Mutations in a minibinder against an Enterococcus plasmid stabilization system protein

Our target is the plasmid stabilization system protein from Enterococcus.

Here is the target sequence: MKNYSLNISPQIENDLSEIVFYMKEIGSYETTVADFLDKIYTAFEFLKVTTLLGQTLTAKIDAPTNMRFYILEQYIIFYEIVDEIIEITRIIPTNKDYIRILGF

And here is the starting binder: MSLEEYARAVQRRVRRKSPEEVKARARELLREMERGLEEGEPDLEVAVEAYLYVHEGPGDDEEMRALRRRFMRLYERVLRAEQ

Backbone model:
Amino acid sequence: MKNYSLNISPQIENDLSEIVFYMKEIGSYETTVADFLDKIYTAFEFLKVTTLLGQTLTAKIDAPTNMRFYILEQYIIFYEIVDEIIEITRIIPTNKDYIRILGF
Amino acid sequence: MSLEEYARAVQRRVRRKSPEEVKARARELLREMERGLEEGEPDLEVAVEAYLYVHEGPGDDEEMRALRRRFMRLYERVLRAEQ
């Protein structure tokens, strides 16, 4: 079995901070925020094992990209597989225009 | 069947289950994960199924959150054993 490593883009920190800020703004408890973050980082670790579980983004758009996406609840995790590295690039709420945000 | 095909089949099954059914199955799967680790023969398919039940299954009560935490601790051990 291949052993993948994770490379988490610095942008993920900004994406998560924005989501957490919104969660707190609407009154989420600190435990709810902590559970969300645990769930997201668990998903990153899971993608190391089932690297192709996410769908190719080219299935949704007609553009050359290696990007894949994995939907977890109301969030989309975007990632690429480069050699034996899972590169986590963005996490974007499903209700946002993620095609435009990603620059396609 | 590839691991990804297995995972997608599990996803379809999980979507049809009630929170109670998900918790019951998750408890079984976590026991299986622990048994495999103790016997030195962790089963990656069991870990994949457990992940999908606790993270994609319906329900978010205190027990489900506890099952997710227990899953993560066992999963870290499975990953180390697969190196």
């Amino acid at each position: 079995m291949k052993n993948y490593s994770l490379n988490i883009s610095p942008q993920i920190e900004n994406d998560l901070s924005e989501i957490v800020f919104y969660m707190k703004e609407i009154g989420s408890y600190e435990t709810t925020v902590a559970d969300f973050l645990d769930k997201i980082y668990t998903a990153f670790e899971f993608l190391k094992v089932t690297t192709l579980l996410g769908q190719t983004l080219t299935a949704k758009i007609d553009a050359p990209t290696n990007m894949r996406f994995y939907i977890l609840e109301q969030y989309i995790i975007f990632y690429e597989i480069v050699d034996e590295i899972i590169e986590i690039t963005r996490i974007i709420p499903t209700n946002k225009d993620y095609i435009r945000i990603l620059g396609f | 069947m590839s691991l990804e095909e297995y995972a997608r089949a599990v996803q379809r099954r999980v979507r049809r289950k009630s929170p109670e059914e998900v918790k019951a199955r998750a408890r079984e799967l976590l026991r299986e994960m622990e048994r495999g680790l103790e016997e030195g023969e962790p089963d990656l398919e069991v870990a994949v199924e457990a992940y999908l039940y606790v993270h994609e299954g319906p329900g978010d009560d205190e027990e489900m959150r506890a099952l997710r935490r227990r899953f993560m601790r066992l999963y870290e051990r499975v990953l180390r054993a697969e190196q």

Every structure and outcome we look at is computed by a structure prediction model, and none of it has been measured.

The first trial is Tyr75Phe, in the binder's fourth helix, and predicted affinity is much higher. The tyrosine lies against Glu45, Phe46 and Val49 of the target, and the phenylalanine stays with Glu45 and Phe46. Elsewhere, binder Ala7 reaches target Leu53, and binder Met72 reaches target Asp38. Since only a hydroxyl has been removed, we can infer that this patch prefers a wholly nonpolar ring. This variant becomes the current lead.

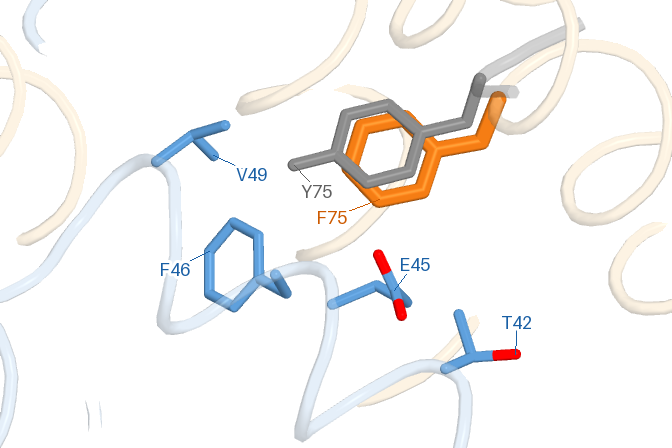
Tyr75Phe, with the old side chain in gray, the new one in orange, and target Thr42, Glu45, Phe46 and Val49 in blue. These views use one predicted model apiece and draw its polar contacts as dashes; the discussion ignores those that don't recur across predictions.

Next we turn to the binder's first helix with Gln11Trp. By the model, this variant is far less likely to bind than the current lead. The glutamine only grazes target Leu53 and Tyr70, and with tryptophan the binder can no longer be placed reliably. Perhaps there is no room for so large a ring.

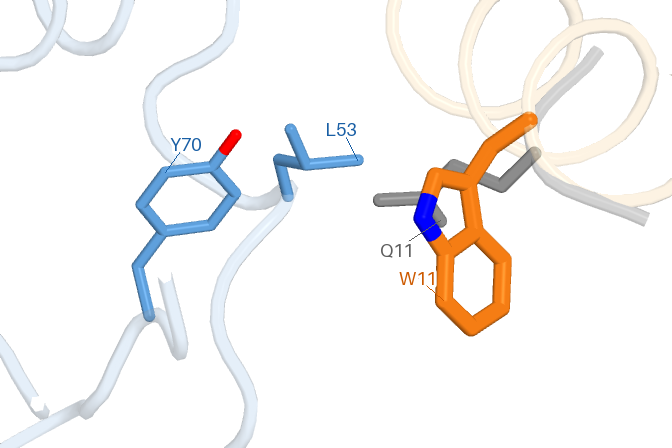
Gln11Trp, shown with target Leu53 and Tyr70.

At the same position, Gln11Tyr sharply reduces predicted binding. Again, a light touch on target Leu53 and Tyr70 gives way to a complex too uncertain to interpret. Together, the two aromatic variants suggest that a side chain making little contact does not necessarily have space to grow. We keep Gln11.

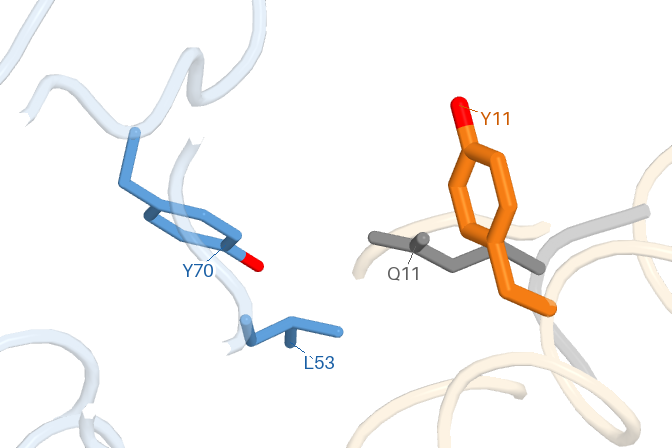
Gln11Tyr, shown with target Leu53 and Tyr70.

Trial four is Tyr51Phe, in the binder's third helix, and predicted affinity is lower. The tyrosine rests on target Thr42, Ala43 and Phe46 and hydrogen bonds to target Tyr70. Phenylalanine touches Ala43, Phe46 and Tyr70 but cannot make that bond, and farther off, binder Glu4 loses its bond to the backbone of target Leu52. A few new contacts, such as binder His55 with target Leu72, do not compensate. In this version of the binder, the hydroxyl may help to set the position of the helices, and the tyrosine stays.

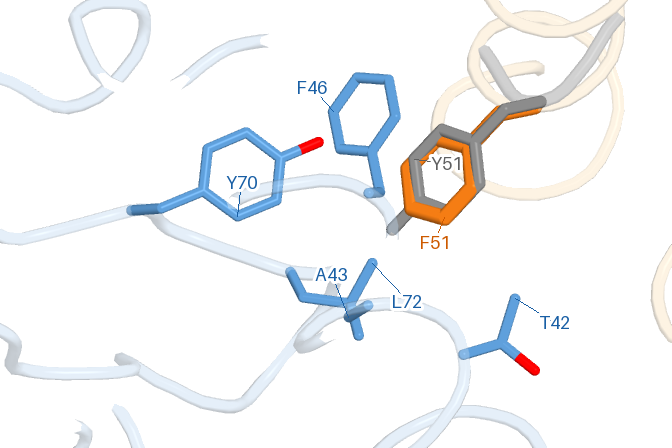
Tyr51Phe among target Thr42, Ala43, Phe46, Tyr70 and Leu72.

Now take Leu3Pro, near the beginning of the binder's first helix. Predicted binding is greatly reduced. The leucine sits against target Thr50, which the proline hardly reaches. Binder Glu4 also comes away from Thr50, and binder Glu56 stops leaning on target Tyr70. Proline restricts the backbone and has no amide hydrogen, so it may disturb the end of the helix and the way neighboring side chains are presented.

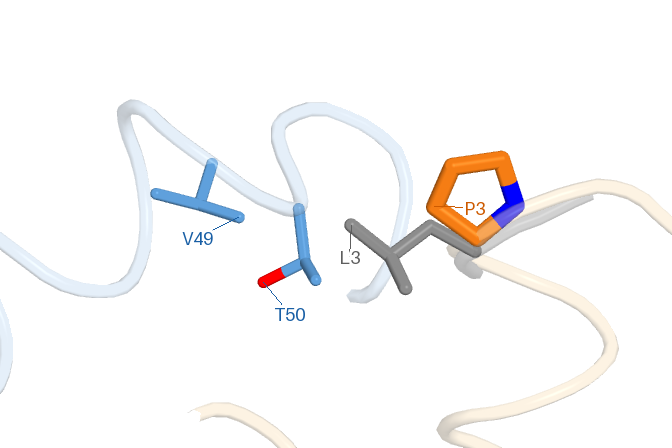
Leu3Pro beside target Val49 and Thr50.

Farther along that helix, Arg8Phe gives a lower predicted affinity than the current lead. The arginine hydrogen bonds to the backbone of target Leu52 and Leu53 and lies against Leu53, although it is also near the like charge of target Arg68. Phenylalanine keeps just the nonpolar contact. Meanwhile, binder Glu4 loses its bond to target Leu52, and binder Ala7 parts from target Leu53. One reading is that a rigid, bulky ring unsettles its neighbors' fit against this target loop.

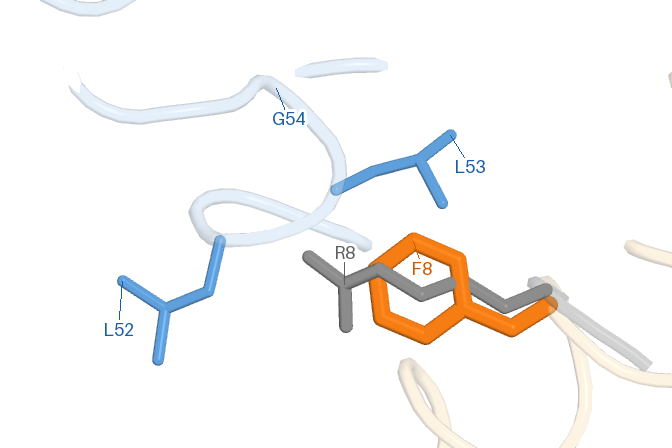
Arg8Phe with target Leu52, Leu53 and Gly54.

Trial seven, His55Thr in the binder's third helix, leaves the design less likely to bind, by the model. The histidine covers target Lys39 and Thr42, whereas the threonine touches target Leu72 instead. Binder Arg65 and Phe75 pick up contacts, but binder Ala7 loses target Leu53. Threonine is probably too short to reach the target helix, and its branched side chain is generally less comfortable in a helix of its own. The current lead still carries only Tyr75Phe.

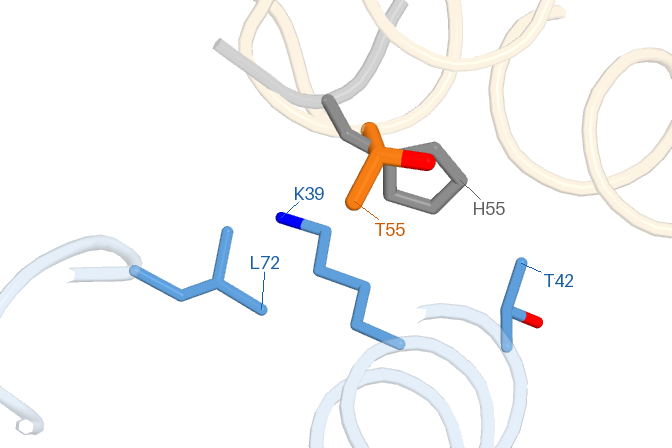
His55Thr with target Lys39, Thr42 and Leu72.

Back in the binder's first helix, we come to Glu4Asp. Here predicted binding is greatly improved. The glutamate touches target Thr50, Leu52 and Leu53 and hydrogen bonds to the backbone of Thr51 and Leu52. Aspartate keeps those bonds and, in this prediction, trades the packing against Leu53 for a bond to its backbone. Binder Leu3 loses contact with target Thr50. The charge is the same, so the likely explanation is geometry: a shorter, less flexible side chain may hold its carboxylate more neatly against the loop's backbone amides. Asp4 joins Phe75 in the current lead.

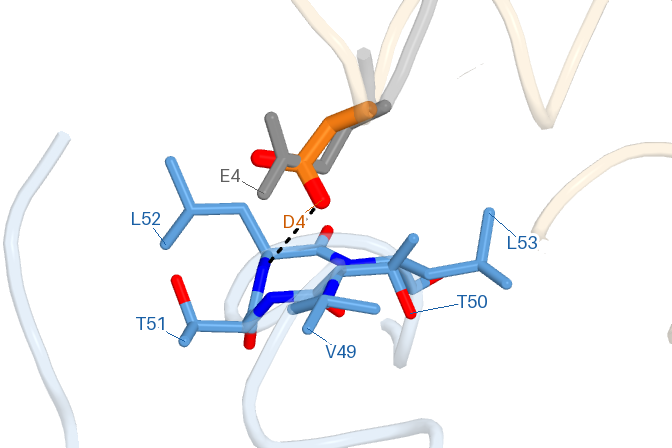
Glu4Asp alongside target residues Val49 through Leu53.

Trial nine pairs mutations in the binder's third and fourth helices, His55Tyr/Met72Ser, and predicted affinity is higher. In the current lead, His55 touches only target Lys39, while the tyrosine spans Lys39 and Thr42. Met72 simply rests against target Asp38, while the serine hydrogen bonds to Asp38 and Thr42. Binder Arg68 also no longer sits near the like charge of target Lys39. A longer ring and a small hydroxyl both seem suited to this polar stretch of target helix, but we cannot divide the credit between them. Both are carried forward.

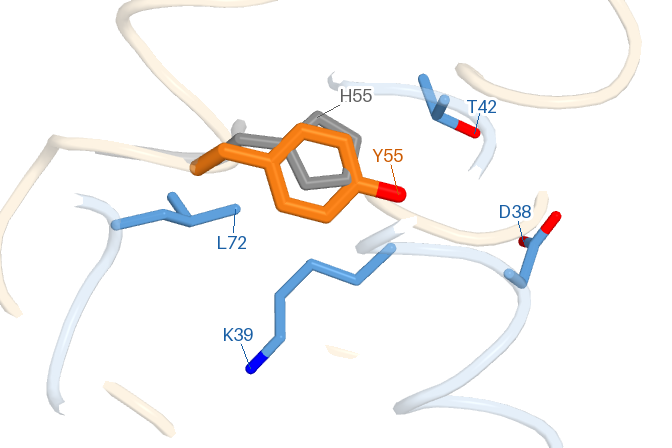
His55Tyr with target Asp38, Lys39, Thr42 and Leu72.

On this new background we see Tyr51Phe again, and predicted binding is essentially unchanged. The ring keeps its contacts with target Thr42, Ala43 and Phe46 and gives up the bond to target Tyr70. Binder Glu56 also loses its packing against Tyr70, and binder Ser72 its bond to target Thr42. The contacts do not make clear why these losses are tolerated, but the hydroxyl's value appears to depend on the rest of the interface. The current lead retains Tyr51.

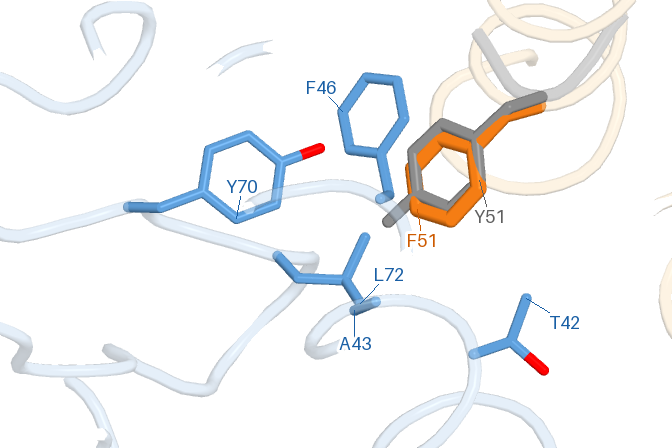
Tyr51Phe with target Thr42, Ala43, Phe46, Tyr70 and Leu72.

Trial eleven is Leu52Glu/Arg69His, in the binder's third and fourth helices. The model finds this variant much less likely to bind. Beforehand, binder Leu52 lies against target Phe46, and binder Arg69 forms a salt bridge with target Asp35. Afterward, there is no dependable arrangement to inspect. Putting a charge beside an aromatic ring could be costly, and so could swapping arginine for the shorter, mostly neutral histidine, but this trial does not separate them.

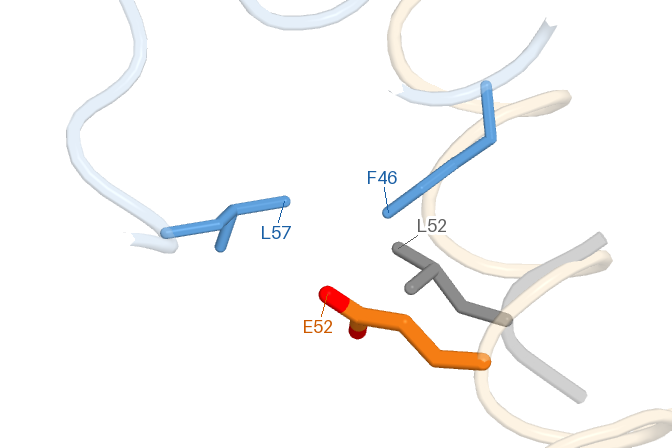
Binder mutation Leu52Glu with target Phe46 and Leu57.

With Arg8Val, in the binder's first helix, predicted affinity stays about where it was. The arginine bonds to the backbone of target Leu52 and lies along target Leu53, while the valine merely brushes Leu53. Losing those contacts may be offset by removing a positive charge near target Arg68. So arginine seems dispensable here, which fits the idea that the trouble with phenylalanine was its bulk. With no clear gain, Arg8 stays.

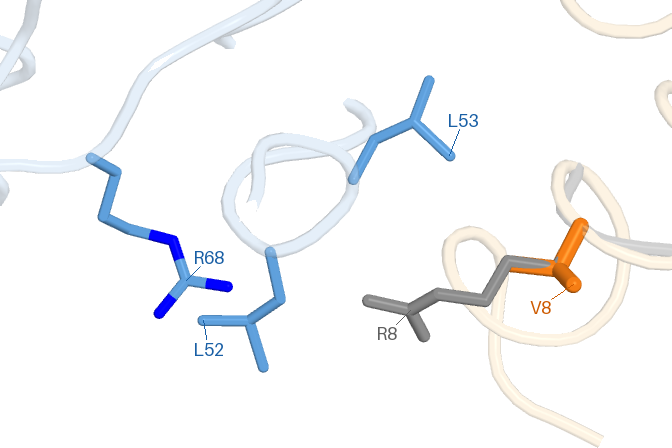
Arg8Val with target Leu52, Leu53 and Arg68.

Now consider Arg8Lys/Phe75Trp, in the binder's first and fourth helices. Predicted affinity is far lower. Lysine reproduces the arginine's contacts, including the nearby like charge. Tryptophan, however, leaves the phenylalanine's place on target Thr42, Glu45 and Phe46 and touches Val49 instead. Binder Phe71 and Ser72 lose their interactions with target Thr42, and binder Ala7 loses target Leu53. That pattern casts suspicion on the larger ring, although neither mutation is tested alone.

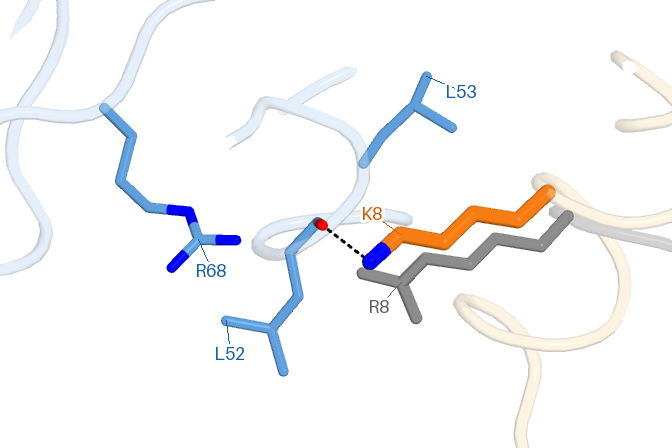
Arg8Lys with target Leu52, Leu53 and Arg68.

Trial fourteen is the single mutation Phe75His, and predicted binding is strongly reduced. Of target Thr42, Glu45 and Phe46, the histidine retains only Phe46. The rest of the interface shifts too: binder Ala7 and Arg8 come off target Leu53, and binder Leu52 comes off target Phe46. New contacts, including binder Phe71 with target Phe46, do not make up for it. As with tyrosine at this position, a more polar ring seems a poorer match than phenylalanine.

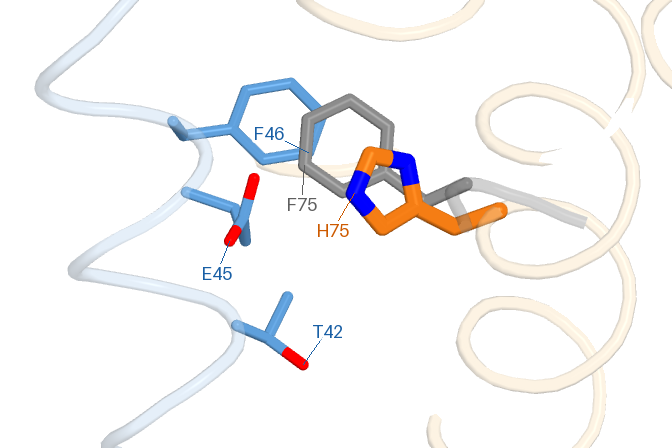
Phe75His against target Thr42, Glu45 and Phe46.

Glu56Lys/Arg69Glu reverses charges in the binder's third and fourth helices, and by the model, binding becomes far less likely. In the current lead, Glu56 lies against target Tyr70 and hydrogen bonds to it, while Arg69 pairs with target Asp35. The variant yields no trustworthy complex. A glutamate facing Asp35 would be expected to repel it, and lysine cannot accept a hydrogen bond from Tyr70, so either mutation or both could be responsible.

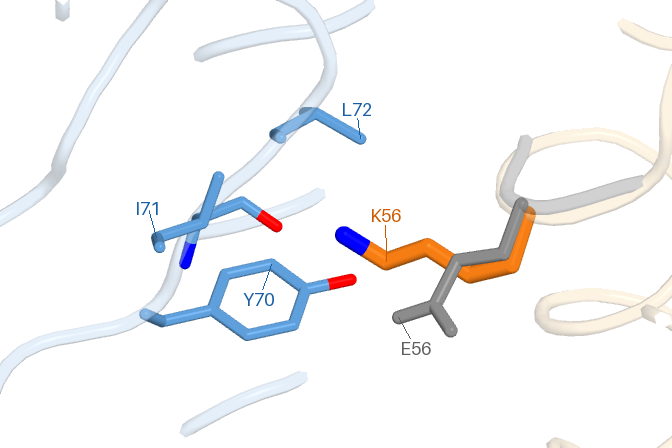
Glu56Lys, with the variant laid onto the earlier design's pose, beside target Tyr70, Ile71 and Leu72.

Trial sixteen takes us to the binder's first helix with Asp4Met, which lowers predicted affinity. The aspartate touches target Thr50 and Leu52 and, in the current lead, bonds to the backbone of Thr51 and Leu52. Methionine lies against Thr50, Leu52 and Leu53 but makes none of those bonds, and binder Ala7 loses target Leu53. Extra nonpolar contact apparently does not replace a carboxylate at this loop, so Asp4 remains.

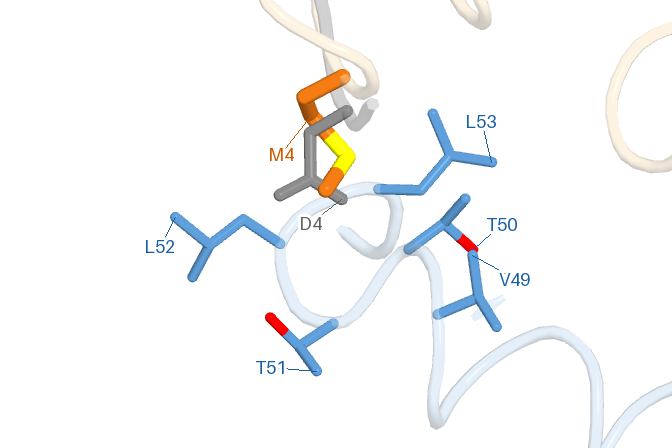
Asp4Met alongside target residues Val49 through Leu53.

The best design of the series is therefore the one from trial nine, carrying Glu4Asp/His55Tyr/Met72Ser/Tyr75Phe. Its predicted affinity is much higher than that of the starting binder, and the model is confident about its interface.

Here is its sequence: MSLDEYARAVQRRVRRKSPEEVKARARELLREMERGLEEGEPDLEVAVEAYLYVYEGPGDDEEMRALRRRFSRLFERVLRAEQ

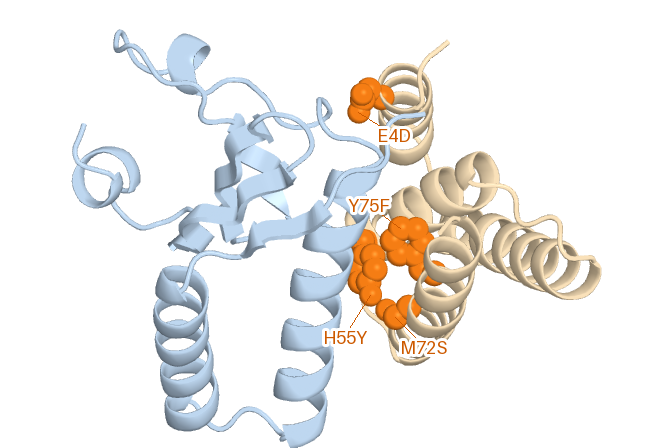
The whole final complex, with the target in pale blue, the binder in pale orange, and the side chains that differ from the start as orange spheres.

So what does this target want from a binder? The predictions favor a nonpolar cluster around target Phe46, supplied by binder Val48, Tyr51, Leu52 and Phe75. Position 75 does best with plain phenylalanine, while at position 51 tyrosine is the safer choice and phenylalanine is tolerated in the final background. At the target loop from Thr50 to Leu53, they favor a short hydrogen bond acceptor, aspartate, at binder position 4, with either arginine or valine at position 8.

Along the polar part of the target helix, the predictions favor binder Tyr55 and Ser72 as a pair, meeting target Asp38, Lys39 and Thr42. The best design also has binder Arg69 and Arg73 opposite target Asp35 and Asp38, and binder Glu56 bonded to target Tyr70, although none of these is tested alone.

The changes to avoid in the binder, according to the model, are proline at position 3, methionine at 4, bulky aromatic rings at 8 and 11, threonine at 55 and polar rings at 75. The paired mutations add a more tentative warning against tryptophan at 75, a negative charge at 52, and giving up the acid at 56 or the arginine at 69.